The target is a UPF0033 domain-containing protein from Streptomycetaceae, possibly a single domain of it: MTAPNSVTPDLTVDGTGLLCVQLLLRLRAQIADLPAGAVVHIHTTDPAAPLDLPAWCHLTGHEYLGPVPSPAPDREVYALRLTSAPVRTRPGRPWHPDPTPTPTPAPTTTPPTPTPTEDAN

The starting design is a 67-residue minibinder: SLKERIESVTQEEFDEVLREIERYLEEESPELADLLRFMVRNYRRNLGPGETFRIMKAQAAEILDLV

Predicted starting complex, target first:
Amino acid sequence: MTAPNSVTPDLTVDGTGLLCVQLLLRLRAQIADLPAGAVVHIHTTDPAAPLDLPAWCHLTGHEYLGPVPSPAPDREVYALRLTSAPVRTRPGRPWHPDPTPTPTPAPTTTPPTPTPTEDAN
Amino acid sequence: SLKERIESVTQEEFDEVLREIERYLEEESPELADLLRFMVRNYRRNLGPGETFRIMKAQAAEILDLV
Repeated sequence: MTAPNSVTPDLTVDGTGLLCVQLLLRLRAQIADLPAGAVVHIHTTDPAAPLDLPAWCHLTGHEYLGPVPSPAPDREVYALRLTSAPVRTRPGRPWHPDPTPTPTPAPTTTPPTPTPTEDAN
Repeated sequence: SLKERIESVTQEEFDEVLREIERYLEEESPELADLLRFMVRNYRRNLGPGETFRIMKAQAAEILDLV
């Protein structure tokens, strides 16, 4: 479908009854194996979720898609889309951006040298 | 206990009790200390102090249960 939030998500995280501290922990655990581009719906009853979910997306680099229609009046549903290059967090510190960069993808700052084809190995 | 303190805290005491919880979590579970700081910062940026207090009182109590 062309809807920006996707009517059918790749994963639904049931966070109803959880405060955002536990909701975010569950969300992080459940999306660990999902591929980039996956759309996730989060069901929640915590009124802080619309503040915490966009902030978490900003922290991680995931795309916050915003609220989507809820199937029930006792909850809200929010959507996000997973990024291919999430902001790195420290090992064991998923709420703390890692100030140490990923081992640098070698900057391709060396212009391609018009050299003879050398066997670099 | 810190859980009893946060559950009975007044708005005037909140920043002090929250700092004590943060110090405790940094020793026991740095991940949870980071989560506490992330949530507090987000609420303070977007909400008034009364609303931040009410929300963080419940969230901090939940974080302490995870230790």

The site comprises three parts of the target: a largely hydrophobic stretch from L19 to R28, a loop and helix from D46 to L59, and a loop from R93 to H96. The binder lays its third helix across all three, while its fourth helix sits by target L19 to Q22. All structures and outcomes described here are computational predictions, untested by experiment. Each trial modifies the current lead, the best design so far.

The first trial introduces P30D and Q59Y. With these in place, predicted binding is far weaker than for the starting design. Binder Q59, in helix 4, originally hydrogen-bonds to target D46 and the backbone of C20 and V21, while the backbone of binder P30 bonds to target R93. The variant has no reliable pose, but a tyrosine ring seems unlikely to reproduce the bonds of a compact amide.

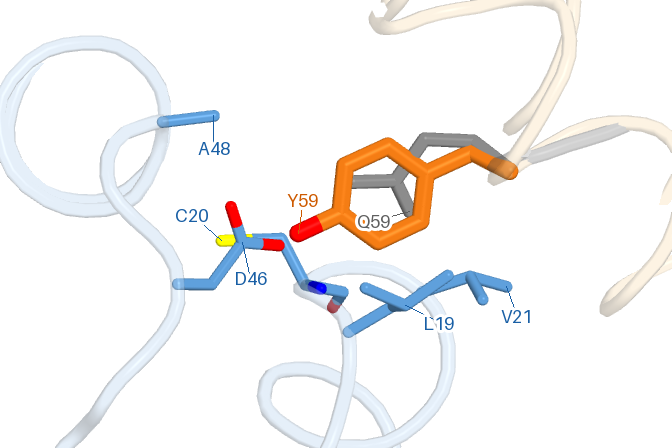
Q59Y overlaid on the earlier pose near target C20, V21 and D46, with the old side chain gray, the new one orange and target residues blue. Each close-up shows one of several predicted models, with close polar atoms joined by dashes; the text follows the consensus of the predictions, so the two can differ.

For the N42W and E62N variant, predicted affinity falls sharply. Binder N42, in helix 3, hydrogen-bonds to target D52 and the L51 backbone; binder E62, in helix 4, bonds to target Q22 and rests against L19 and V21. The model cannot place the variant with confidence. Tryptophan may crowd the first site, and asparagine may fall short of the second.

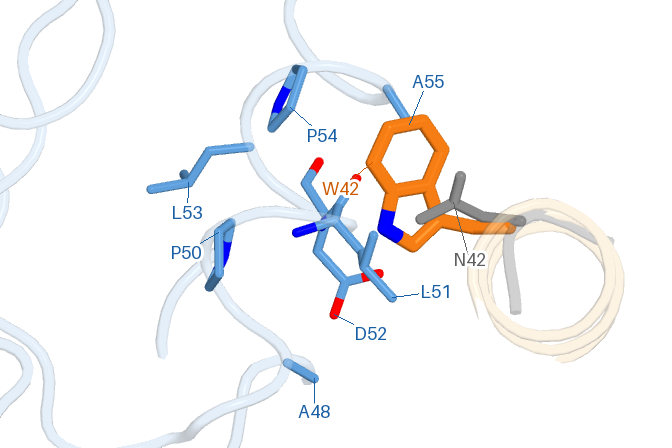
N42W overlaid on the earlier pose, beside target L51, D52 and A55.

In this model, R37D and N42A appear to leave the binder worse at binding the target. The first substitution removes a positive charge near target R93 and adds a hydrogen bond to H96, but alanine gives up both hydrogen bonds of binder N42. The binder also loses its E26 salt bridge to target R93 and its Q59 bond to target D46. These losses plausibly outweigh the relief of repulsion.

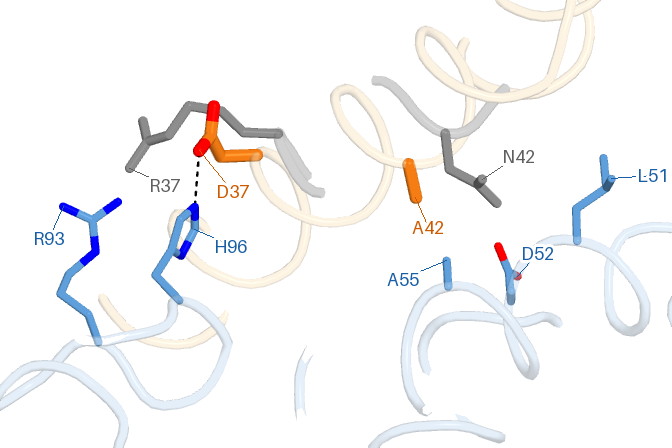
N42A and R37D with target L51, D52, A55, R93 and H96.

With V9A and A58P in place, computed binding is much weaker than for the current lead, and no dependable pose emerges. Binder V9 lies in a loop without steady target contact, and A58, in helix 4, only grazes target L19. The contacts do not explain the result.

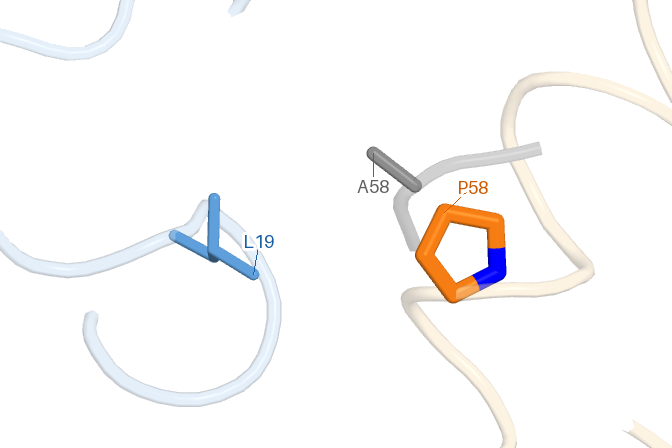
A58P beside target L19.

For F38I with Q59F, modelled affinity drops steeply. Binder F38, in helix 3, normally lies against target A55, W56 and L59, a surface that the smaller, branched isoleucine may cover poorly. Phenylalanine at binder position 59 has no polar group to replace the amide. Both readings are inferences, since the variant's placement is uncertain.

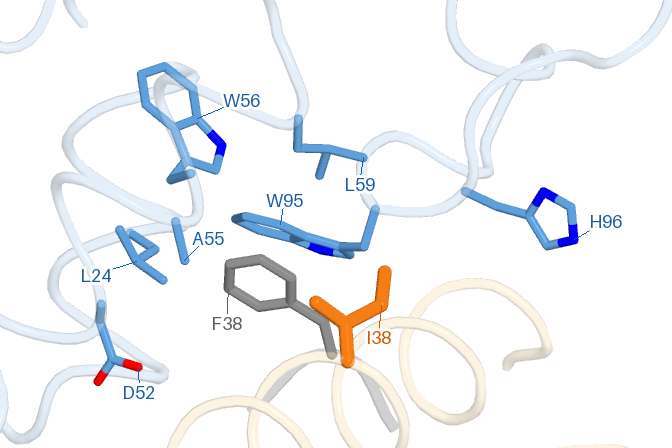
F38I overlaid on the earlier pose, near target A55, W56 and L59.

In this model, I55M and I63M appear to leave the binder far better at binding the target. Both lie in helix 4. Where binder I55 only brushed target A48, M55 packs against P47 and A48, and binder M63 retains the contact with target V21. The longer, unbranched methionines may settle more easily onto these nonpolar surfaces, although neither can be credited alone. This variant becomes the current lead.

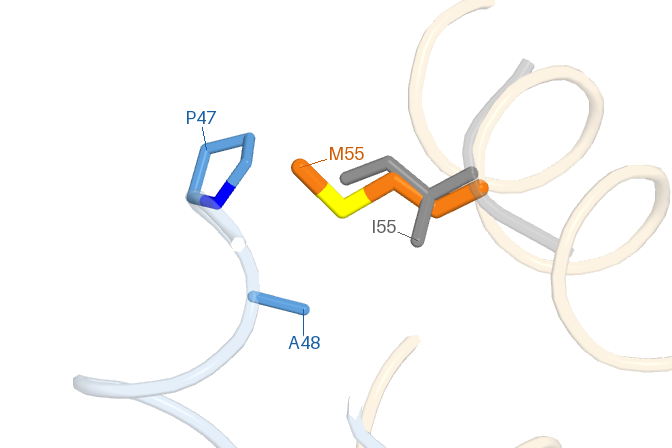
I55M with target P47 and A48.

With D34Q and Q59S in place, predicted binding is far weaker than for the new lead. In that lead, binder D34, in helix 3, nestles against the target's R93 to H96 loop, hydrogen-bonding to H96 and the W95 backbone. The variant has no trustworthy pose. Both replacements remain polar, which suggests that reach or charge matters at one or both positions.

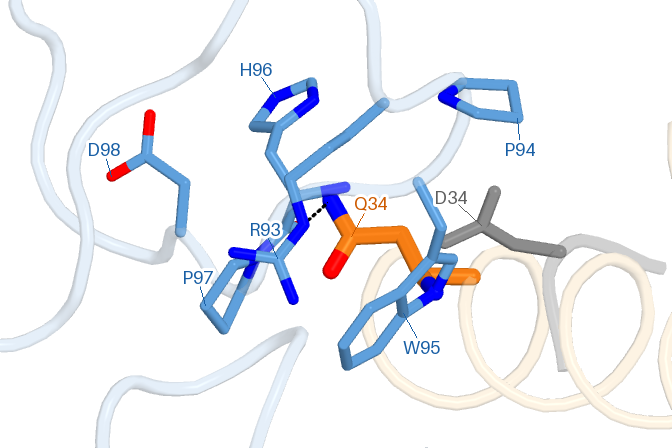
D34Q beside target R93, W95 and H96.

For the N42L and Q59K variant, expected affinity falls a long way. Binder K59 forms a salt bridge with target D46 but lacks the backbone bonds to C20 and V21. Binder L42 touches target L51 and A55 without hydrogen bonding, and binder L35 and F38 lose some packing. A new charge pair apparently cannot repay these losses.

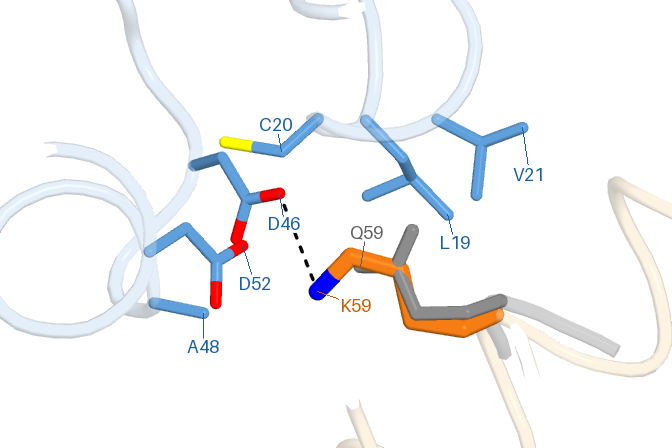
Q59K with target C20, V21 and D46.

In this model, L32H and E62L appear to make binding much worse, leaving the pose unresolved. Binder L32, in helix 3, makes only glancing contact with target L25, so histidine may act through the binder's own packing. Leucine at binder position 62 could preserve nonpolar contact, but its side chain cannot hydrogen-bond to target Q22.

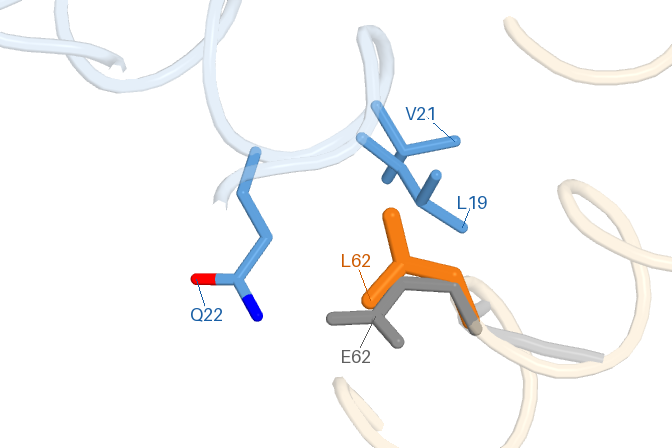
E62L overlaid on the earlier pose, near target L19, V21 and Q22.

With R37Y and L66Y in place, computed binding is far weaker than for the current lead. Binder Y37 removes the like charge near target R93 and lies against H96, while binder Y66, in helix 4, keeps the contact with target Q22 and adds L25. These seemingly favorable contacts do not account for the decline.

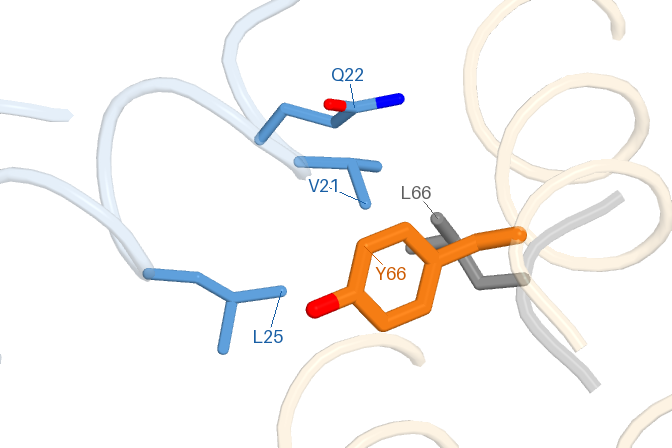
L66Y with target V21, Q22 and L25.

For L35Y with Q59M, predicted affinity falls sharply, and the binder cannot be reliably positioned. Binder L35, in helix 3, ordinarily fits among target V21, L25 and W95, where tyrosine may be too large. Methionine approximates the length of binder Q59 but lacks its amide, again pointing to a role for those hydrogen bonds.

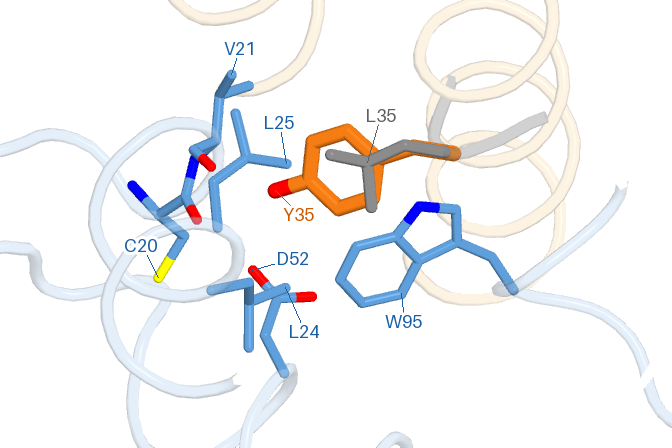
L35Y overlaid on the earlier pose, among target V21, L25 and W95.

In this model, E31R and R41Q appear to leave the binder far worse at binding. In the lead's helix 3, E31 rests on target P94 and R41 hydrogen-bonds to target H96. An arginine at binder position 31 might be repelled by target R28, although there is no reliable pose to support this.

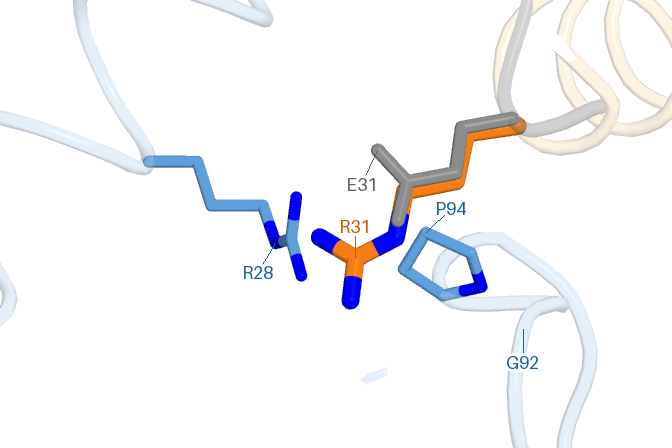
E31R overlaid on the earlier pose, near target R28 and P94.

With L35V and M55F in place, modelled binding is much weaker, and the arrangement of the complex is uncertain. Valine may be too short to span target V21, L25 and W95 as leucine does. A rigid phenylalanine may also fit target P47 and A48 less readily than methionine.

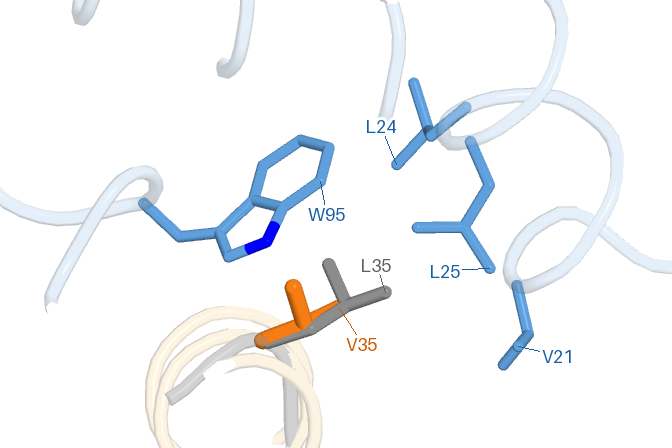
L35V overlaid on the earlier pose, with target V21, L25 and W95.

For the L32P and E62N variant, expected affinity drops far below that of the current lead, with no settled pose. Binder L32 hardly meets the target, but proline lacks a backbone NH and could distort helix 3. Shortening binder E62 may also cost its contacts with target L19, V21 and Q22.

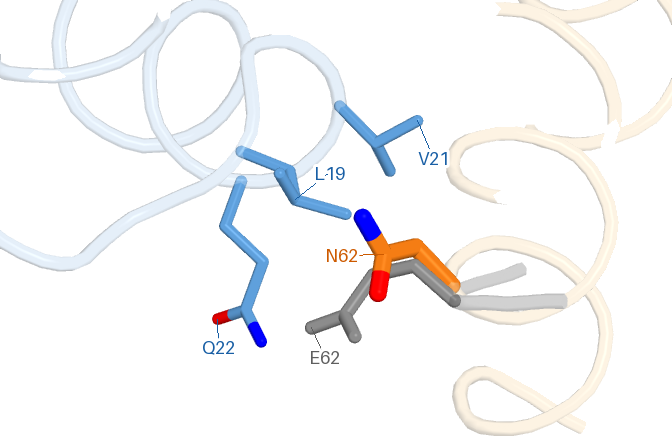
E62N overlaid on the earlier pose, beside target L19, V21 and Q22.

In this model, E62Q and M63F appear to weaken binding greatly. Binder Q62 still touches target L19 and V21 but loses the hydrogen bond to Q22. Binder F63 retains contact with target V21, while binder Q59 stops packing there. The carboxylate may be the better hydrogen-bond acceptor, or the ring may disturb its neighbors.

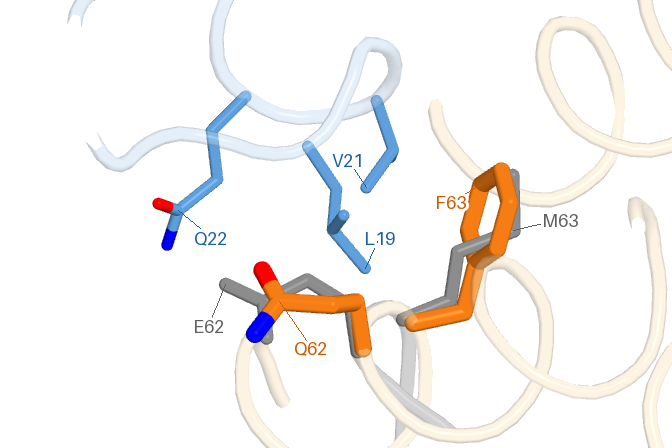
E62Q and M63F with target L19, V21 and Q22.

With R41D and A58P in place, predicted binding is stronger than for the current lead. Binder D41 only skims target H96, to which arginine was hydrogen-bonded, and binder P58 grazes target L19 as alanine did. Binder Y43 gains contact with target L51, while binder M55 loses target P47. These changes do not clearly explain the gain. A58P fared badly alongside V9A in the starting design, so the companion substitution or the background probably matters. Both substitutions are carried into the new lead.

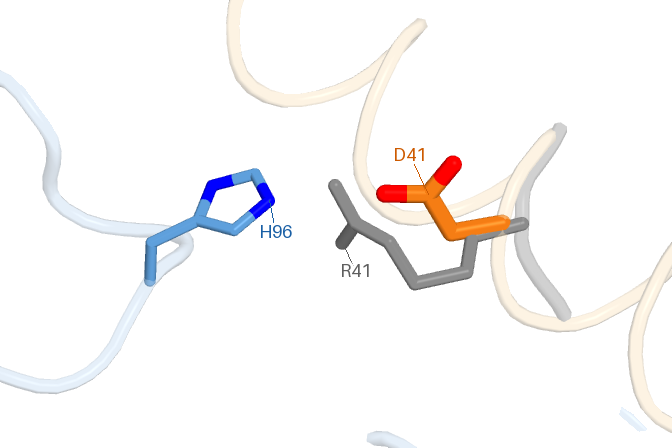
R41D beside target H96.

For L32Y with D34W, computed affinity falls steeply relative to this lead. Binder Y32 reaches target V21 and L25, and binder W34 lies against target L59, W95 and H96. However, aspartate's salt bridge to target R93 and its bonds to W95 and H96 disappear, and binder L35, F38 and M39 each lose a contact. The added bulk seems to displace better-fitting interactions.

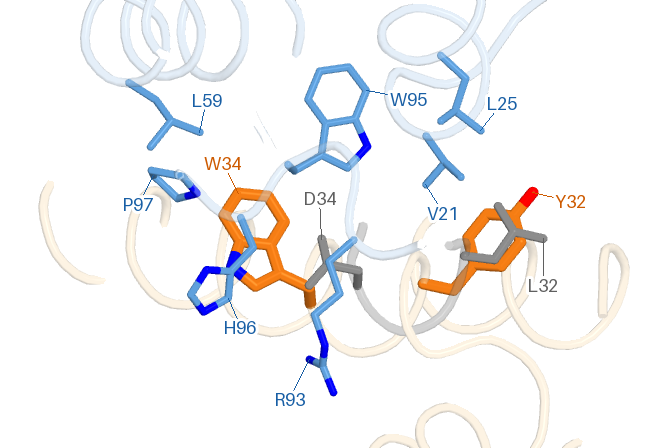
D34W and L32Y with target V21, L25, L59, R93, W95 and H96.

In this model, E31N and L66F appear to leave the binder far worse at binding the target. Binder N31 trades a salt bridge with target R28 for a hydrogen bond to the G92 backbone, and binder F66 adds target V21 and L25 to its Q22 contact. Although binder E26 gains a salt bridge with target R93, binder D34 loses both hydrogen bonds and F38 parts from target W95. A loosened hold on that target loop is a plausible cause.

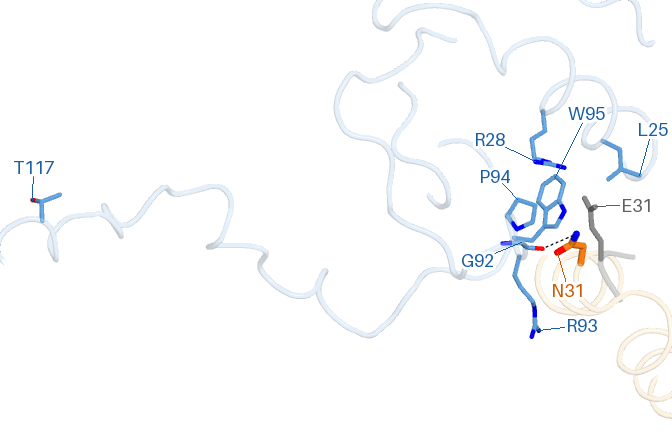
E31N with target R28, G92 and P94.

The best design overall carries R41D, I55M, A58P and I63M, and is predicted to bind far better than the starting design, with a confidently modelled interface. Its sequence is: SLKERIESVTQEEFDEVLREIERYLEEESPELADLLRFMVDNYRRNLGPGETFRMMKPQAAEMLDLV

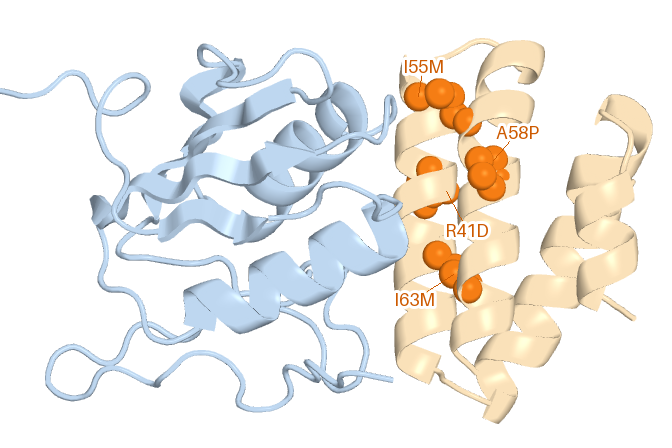
The final complex, with the target pale blue, the binder pale orange and side chains that differ from the start shown as orange spheres.

Because every trial pairs two substitutions, preferences at single positions remain inferences. The predictions favor a binder with closely fitted polar side chains: Q59 for target D46 and the C20 and V21 backbone, D34 for target R93, W95 and H96, and N42 for the target L51 backbone. Glutamates at binder positions 31 and 62 suit target R28 and Q22 respectively, and binder Y43, never varied, bonds to target D52.

Between these anchors, the predictions favor binder L35 against target V21, L25 and W95, binder F38 against target A55, W56 and L59, and flexible methionines at binder positions 55 and 63 against target A48 and V21. Binder D41 and P58 are favored as a pair despite little direct contact. The predictions argue against replacing the polar anchors, even conservatively, and against introducing aromatic rings to enlarge the interface, since every variant that does so is predicted to bind much more weakly.